# Side-chain swaps in a minibinder against a Hymenobacter DUF6642 protein

The target is a DUF6642 family protein from Hymenobacter.

Target sequence: MPPHKKNIVCIEGRWERDLTKLNSVAAGLQLLYENKVVAKQCCKQSHSAATTLSLLVEFTQKKYASFSIIYLSFHGSPNIIGFAKEAVTLEELQEKLANKLHGKILHFGSCQTLNVNKRVLTKFLKVTGARAISGFTKDIPFIESTLLDLLYFERCQYRKEMNHVEHDMSSHYSQLCKRLGFRLVTQEQ

Starting minibinder: RTAWAELAELERERRRTPPGSPEYRRIERAIRRVRARLDEFERRLAEARERGEPISKGSGLAALEAD

This is the structural model for those sequences.
């Protein structure tokens, strides 16, 4: 088992209009679990903003303290995670999660959600208390971005400090990070 | 602007507007129009998947907002 174990909770939106078809990042999380990279993981589907926010708040409870990585896997656009009939902004997340993300790493597996001024992200960290916020500044293909997400989560297991994770991403995976616009902002650099 | 960005702004304005007012009804109509554009995005995404085309996690909606 890695020395800095960080369990993963995923909240994932709908990728398929046909409800009988499965397309999900859950298989990638299971790969990490089966190979003992993470001790625990779970993936919950959510089709609405209200359910997503409720789940986020529930996972901030003390009994889930070991789930340090919160993985939001949705459609996105700058400043936004998107649903079929709704949109949630980073500001709305910040307001709902104020002072609730201490010890948490919030990762957006979504297109362009972190394509914002850095001050938006540093404010998010300050208001919520999160250790880090990460995601992408560009459009991201489903497979490549999911694989980079898994590599990122693996690096998180081997580093105590998130600035060391940032270094590993830029040194080990520089080409893919550059192409996808991978972005990681940490609390107090 | 993406349809999600427009929807987020309309939802914010709706929260500031008294229910039952003429402005509230106008905002509700605008929201319905943006939601129809999102449904079209989902339809086009499903068609692209059936053709085996590469899919991004949001670029199709950005294309709908461009001319």
């Amino acid at each position: 088992m890695p020395p800095h174990k960080k369990n993963i909770v995923c909240i994932e939106g709908r990728w398929e209009r046909d409800l009988t078809k499965l397309n999900s990042v859950a298989a990638g999380l299971q790969l990490l679990y089966e190979n003992k990279v993470v001790a625990k993981q779970c993936c919950k589907q959510s089709h609405s903003a209200a359910t997503t926010l409720s789940l986020l708040v529930e996972f901030t409870q003390k009994k889930y303290a070991s789930f340090s990585i919160i993985y939001l896997s949705f459609h996105g656009s700058p400043n936004i995670i998107g649903f079929a009939k709704e949109a949630v902004t980073l500001e709305e997340l910040q307001e709902k999660l104020a002072n609730k993300l201490h010890g948490k790493i919030l990762h957006f597996g979504s297109c362009q959600t972190l394509n914002v001024n850095k001050r938006v992200l540093t404010k998010f960290l300050k208001v919520t208390g999160a250790r880090a916020i990460s995601g992408f500044t560009k459009d991201i293909p489903f497979i490549e971005s999911t694989l980079l997400d898994l590599l990122y989560f693996e690096r998180c297991q081997y580093r105590k400090e998130m600035n060391h994770v940032e270094h590993d991403m830029s040194s080990h995976y520089s080409q893919l990070c550059k192409r996808l616009g991978f972005r990681l902002v940490t609390q107090e650099q | 602007r993406t349809a999600w960005a427009e929807l987020a702004e309309l939802e914010r304005e709706r929260r500031r507007t008294p229910p039952g007012s003429p402005e509230y009804r106008r905002i509700e109509r605008a929201i319905r129009r943006v939601r129809a554009r999102l449904d079209e995005f989902e339809r086009r995404l499903a068609e692209a998947r059936e053709r085996g085309e590469p899919i991004s996690k949001g670029s199709g909606l950005a294309a709908l907002e461009a001319d």

All structures and outcomes here are computed predictions, and none has been confirmed by experiment.

## Round 1: W to S at position 4

W4, in the binder's first helix, lies against the target's H75, G82 and A87 and hydrogen-bonds to the backbone of F83. With serine there, the design is predicted to bind far worse than its parent, the best design so far, which stays in place. The variant cannot be placed reliably on the target. Serine is probably too small to cover the surface under the indole.

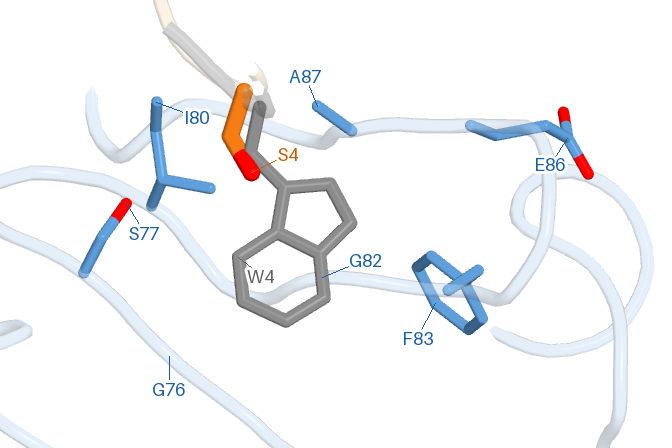
W to S at position 4, laid onto the parent's pose, with the old side chain gray, the new one orange and target residues, including G82, F83 and A87, blue. Throughout, dashed lines are the polar contacts of just the one model drawn; a bond that most other predictions lack is treated as absent in the text.

## Round 2: K to A at position 57

The binder's loop residue K57 rests against target W15, I140 and F142, with backbone hydrogen bonds to H75, G76 and I140. The alanine variant is expected to be a weaker binder and is dropped. Its pose is uncertain, but since alanine can make the same backbone bonds, the loss suggests that the long side chain matters.

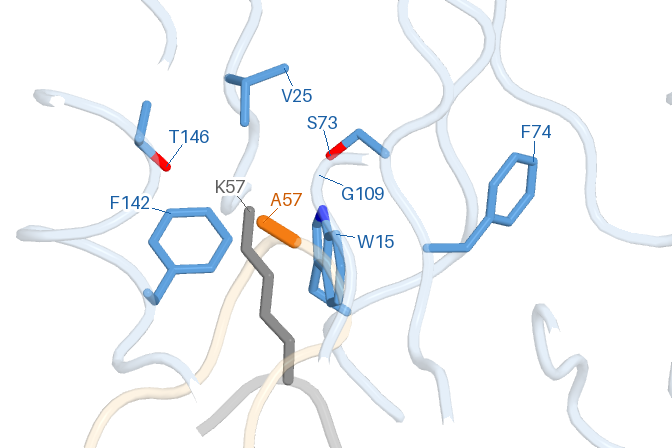
K to A at position 57, laid onto the parent's pose, near target W15, F142 and T146.

## Round 3: E to Q at position 50

E50, in the binder's second helix, forms a salt bridge with the target's K21. Glutamine gives a poorer predicted binder, so E50 stays. No dependable pose emerges. The swap removes the charge while keeping nearly the same shape, which points to the ion pair as the useful feature.

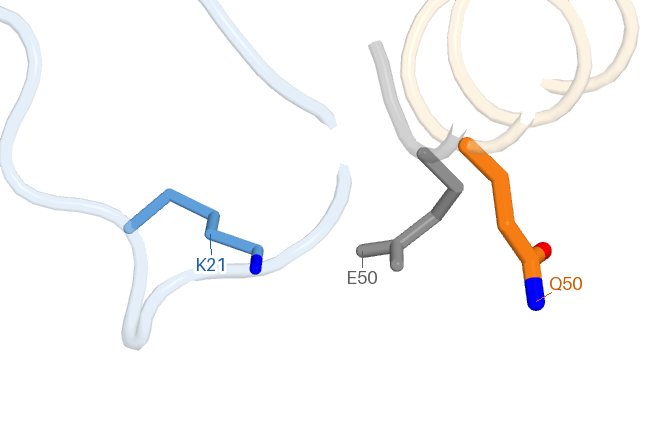
E to Q at position 50, with target K21.

## Round 4: E to F at position 42 and S to A at position 56

On the second helix, E42 pairs with the target's R14 and leans on A84, while S56 in the loop only grazes target H75, C111, I140 and P141. The double swap is predicted to bind better and becomes the parent.

F42 gives up the salt bridge and sits against target R17, H75 and A84; A56 remains a glancing contact. Binder L45 now reaches target E16, and K57 trades its backbone bond to H75 for one to C111 and gains contact with S110. Burying a ring may be worth more here than the ion pair, though the two swaps cannot be separated.

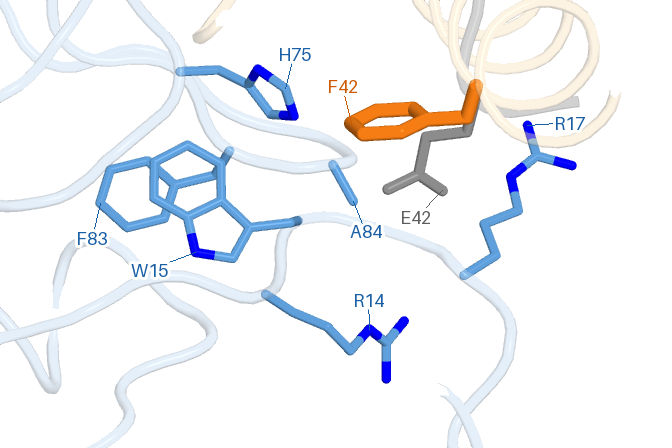
E to F at position 42, with target R14, R17, H75 and A84.

## Round 5: A to G at position 8

A8, in the first helix, lightly touches the target's I80, A87 and T89. With glycine the design is expected to be a weaker binder, and the parent stands. Only a faint contact with A87 survives. The methyl group may fill a small gap, and glycine also tends to destabilize helices.

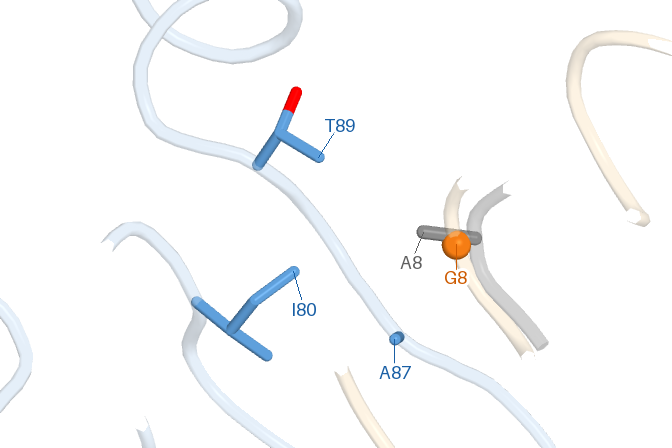
A to G at position 8, with target I80, A87 and T89.

## Round 6: I to F at position 55 and K to P at position 57

Binder I55 makes a backbone-to-backbone hydrogen bond with the target's F142. In the current parent, K57 also hydrogen-bonds to target S145 and T146 and forms a salt bridge with D149. This pair of swaps is predicted to bind far worse, and neither is kept.

F55 meets target W15, H75 and F142 but loses its backbone bond, and P57 retains only its packing against W15 and F142. Proline has neither a backbone NH nor a charged tip, a likely cause of the drop, although F55 may share the blame.

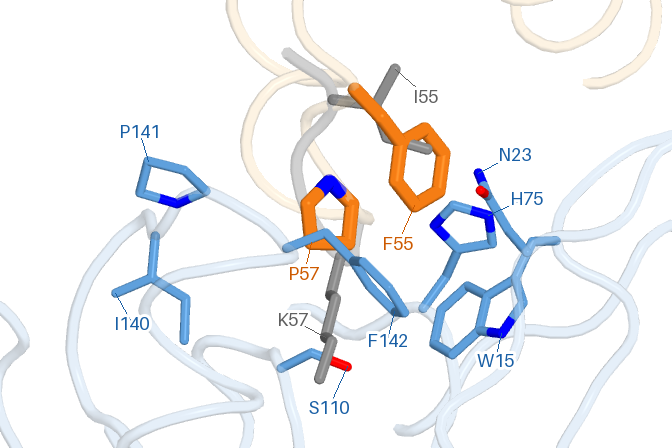
I to F at position 55 and K to P at position 57, with target W15, H75, I140 and F142.

## Round 7: W to Y at position 4 and L to F at position 45

Binder W4 still covers the target's H75, G82 and A87, and L45 in the second helix touches E16. The result is a better predicted binder, and both swaps carry forward.

Y4 lies against target I80 and G82 and preserves the hydrogen bond to the F83 backbone, so tyrosine seems to supply the ring and reach that serine lacked. F45 contacts target W15, E16 and H75, and its neighbor F42 spreads onto W15 and E16. This aromatic cluster plausibly explains the gain, but neither swap is tested alone.

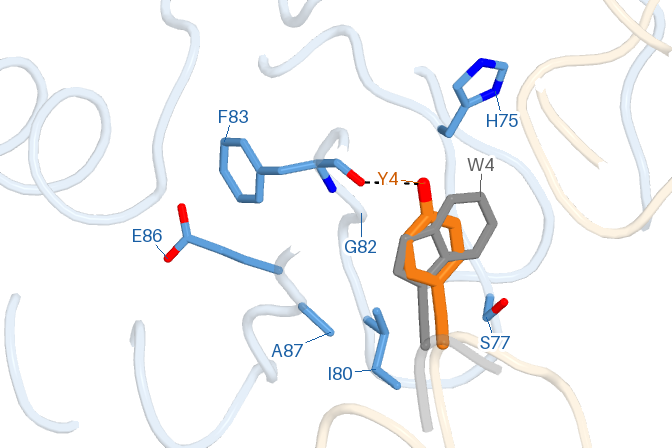
W to Y at position 4, with target H75, I80, G82 and F83.

## Round 8: E to H at position 50

Binder E50 is still paired with the target's K21. The histidine variant is predicted to bind worse and is set aside. H50 finds no lasting partner, and binder T2 loses its packing against target S77. Together with the glutamine result, this suggests that the site needs a negative charge and that polarity alone is not enough.

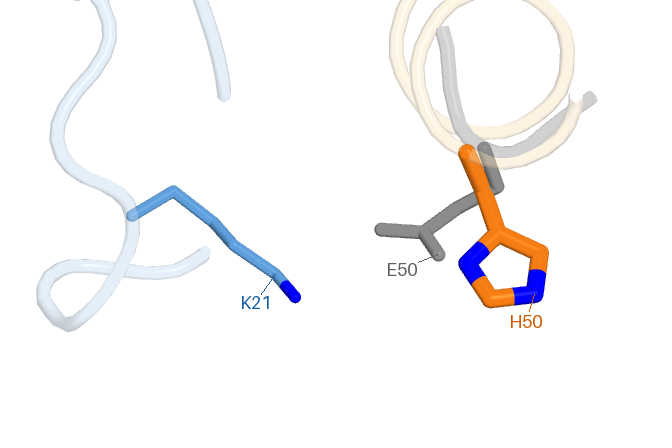
E to H at position 50, with target K21.

## Round 9: F to M at position 42

The binder's F42 now spans target W15, E16, R17, H75 and A84. Methionine makes for a poorer predicted binder, so phenylalanine remains.

M42 loses touch with W15 and H75, and the salt bridge from binder D39 to target R17 disappears, although binder Y4 and L7 pick up some packing. This single swap supports the ring itself: a flexible hydrophobic chain apparently fits the target's aromatic side chains less well.

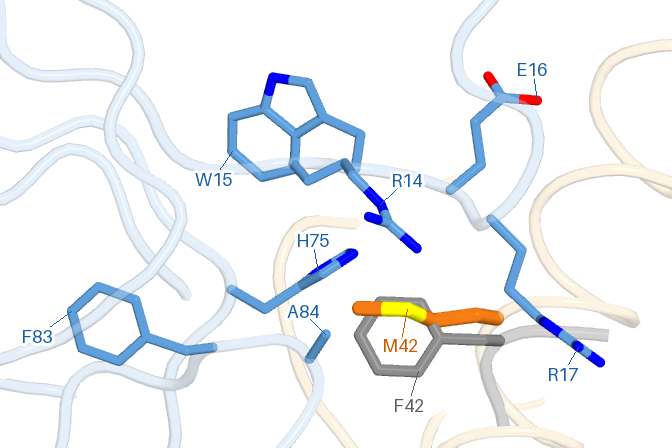
F to M at position 42, with target W15, R17, H75 and A84.

## Round 10: R to Q at position 49 and K to R at position 57

R49, in the second helix, forms a salt bridge with the target's E16 and rests on N23, while K57 reaches target S145, T146 and D149. The variant is expected to be a much weaker binder and is discarded.

Q49 hydrogen-bonds to N23 but loses the ion pair. R57 keeps most of lysine's contacts and adds hydrogen bonds to target Y71, S73 and the G109 backbone, so the contacts alone hardly explain so large a fall. The missing charge at 49, a tight fit for the guanidinium group, or both could be responsible.

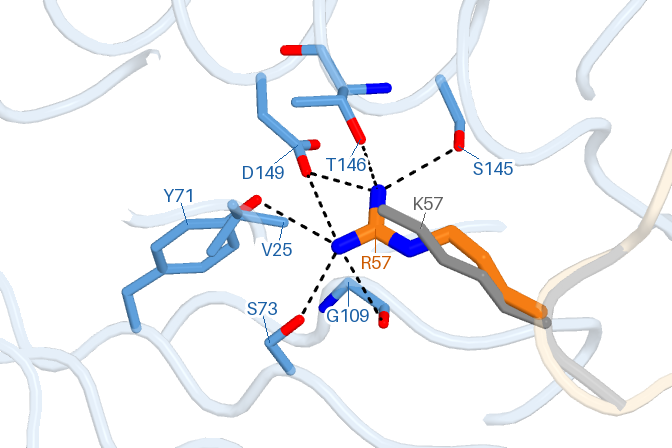
K to R at position 57, with target Y71, S73, S145, T146 and D149.

## Round 11: G to L at position 58

G58, in the binder's loop, makes a backbone hydrogen bond to the target's H75. With leucine, the design is predicted to bind far worse, and glycine is retained.

L58 only brushes target H75, G76 and C111, and that bond is gone. Next door, K57 gains a bond to the target's G109 backbone but loses those to G76 and C111. The loop probably needs glycine's small size or backbone freedom to seat properly.

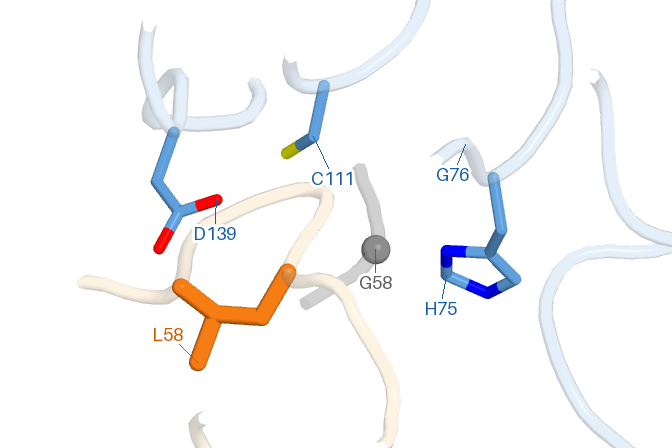
G to L at position 58, with target H75, G76 and C111.

## Round 12: F to I at position 41 and K to E at position 57

F41, in the second helix, lies against the target's H75, and K57 holds its salt bridge to target D149. Together the swaps give a far poorer predicted binder, so the parent is unchanged.

The binder shifts its pose. I41 makes no persistent contact, E57 just skims target I140, and binder S59 moves against target W15, F74 and H75. An acid is probably unwelcome near D149, though losing the ring at 41 may also contribute.

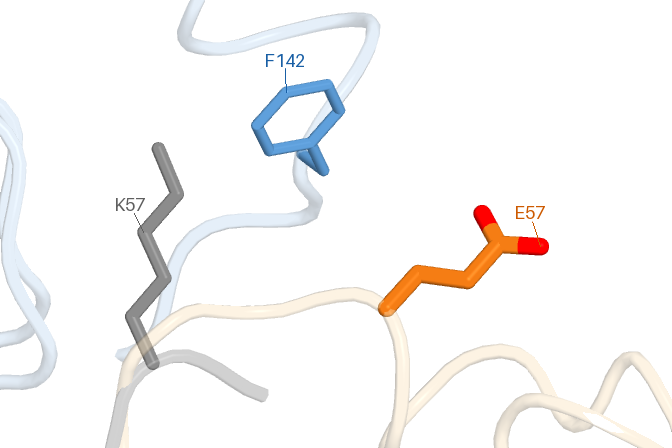
K to E at position 57, with the old binder laid onto the new pose and target F142 drawn.

## Round 13: S to E at position 59

The binder's loop residue S59 hydrogen-bonds to the target's Q112 and, backbone to backbone, to G76. Glutamate is predicted to bind better, and this variant takes over as the parent.

E59 loses both bonds and makes only slight contact with G76. Elsewhere, binder Y4 shifts its packing from target I80 toward H75, and T2 packs less on S77. These contacts do not explain the improvement.

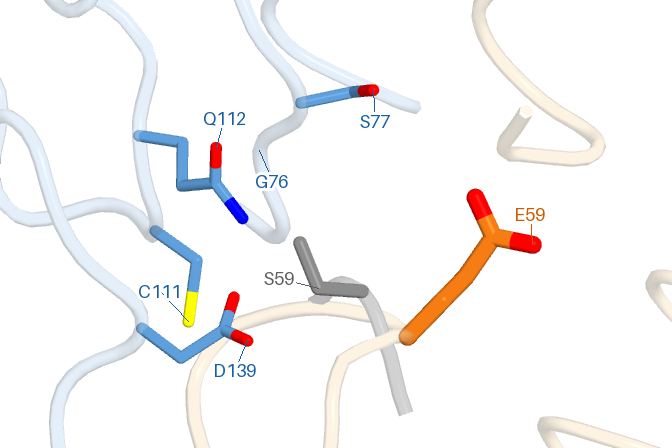
S to E at position 59, with target G76, S77 and Q112.

## Round 14: E to L at position 11

E11, in the first helix, sits against the like-charged E86 of the target and hydrogen-bonds to the A87 backbone. The leucine variant is predicted to bind about as well as the parent, which is kept. L11 makes only light contact with either residue, so relief from repulsion may be offset by the lost bond and packing.

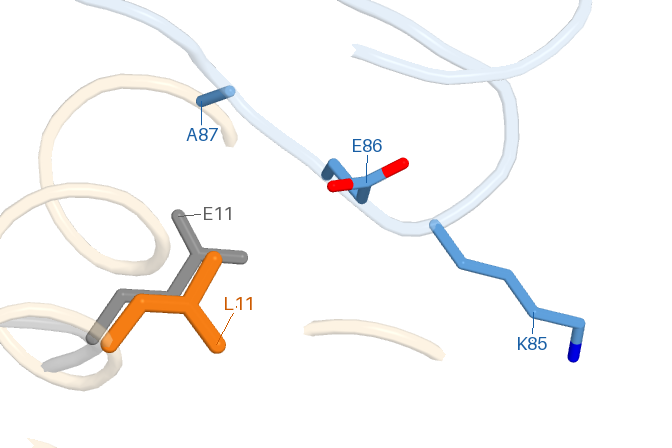
E to L at position 11, with target E86 and A87.

## Round 15: L to Q at position 64

L64, near the binder's C terminus, rests on the target's P141. Glutamine leaves predicted binding essentially unchanged and is not adopted. Q64 has no consistent contact, and binder F45 loses touch with target F142, which suggests that both contacts are peripheral.

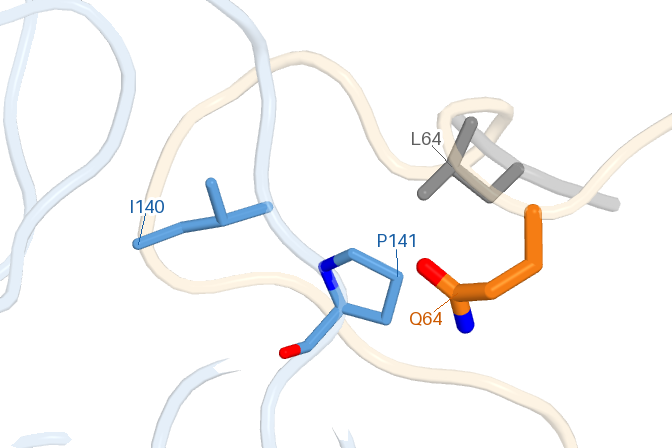
L to Q at position 64, with the old binder laid onto the new pose, beside target I140 and P141.

## Round 16: L to I at position 7 and A to L at position 62

L7 in the first helix leans on the target's E86, while A62 in the loop has no regular target partner. The variant is expected to bind much as the parent does, and neither swap is kept. I7 makes the same contact and L62 still makes none, so the extra hydrophobic surface seems to go unused.

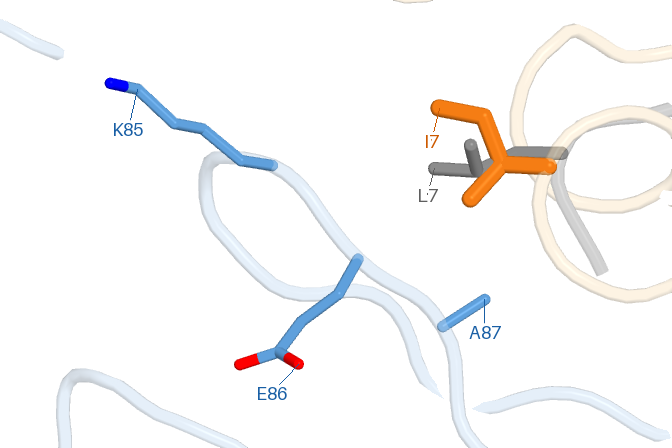
L to I at position 7, with target K85, E86 and A87.

## Round 17: A to L at position 62 and E to L at position 65

Neither A62 nor E65, both in the binder's tail, touches the target consistently. With leucine at both, predicted binding is again about the same, and the parent stays. L65 reaches target P141, L62 remains free, and binder F45 loses contact with target F142. Packing at this edge appears to add little.

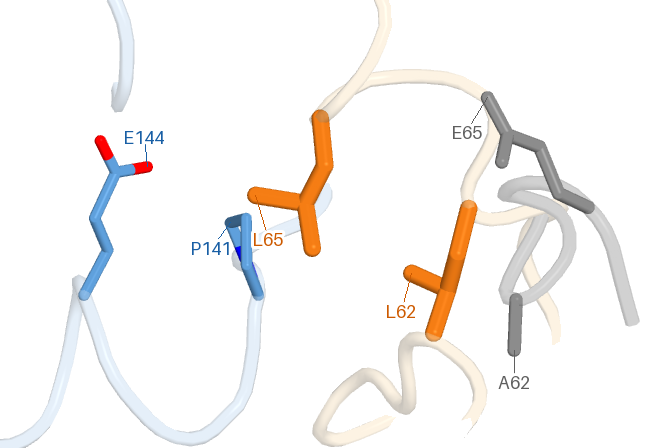
A to L at position 62 and E to L at position 65, with the old binder laid onto the new pose, near target P141 and E144.

## The final design

The best design is the parent from round 13: RTAYAELAELERERRRTPPGSPEYRRIERAIRRVRARLDEFFRRFAEARERGEPIAKGEGLAALEAD

It carries W to Y at position 4, E to F at position 42, L to F at position 45, S to A at position 56 and S to E at position 59. It is predicted to bind far better than the starting design, with a confidently modelled interface.

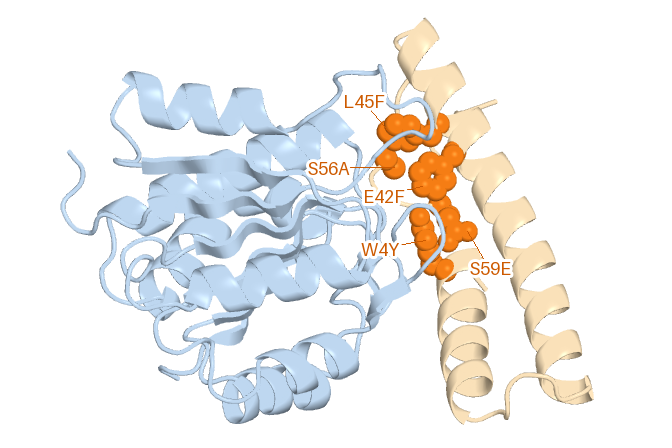
The whole final complex, with the target pale blue, the binder pale orange and side chains that differ from the start as orange spheres.

## What this target wants from a binder

The predictions favor aromatic rings around the target's W15 and H75. Phenylalanine at binder position 42 does better than methionine, and F41 and F45 complete the cluster, though neither is tested alone. Position 4 favors a large ring that can hydrogen-bond to the target's F83 backbone, and position 8 prefers alanine to glycine.

In the binder's loop, the predictions favor lysine at 57, lying along target W15 and F142 with its amine near S145, T146 and D149, followed by glycine at 58. Every design that replaces either is a poorer predicted binder. Glutamate is favored at 50, opposite target K21, and at 59 for reasons that remain unclear. R49, opposite target E16, seems prudent to keep.

The changes to avoid are shrinking position 4, neutralizing position 50, replacing the lysine at 57 and adding bulk at 58. The swaps tried at 7, 11, 62, 64 and 65 make little predicted difference, so extra hydrophobicity there has no computed benefit.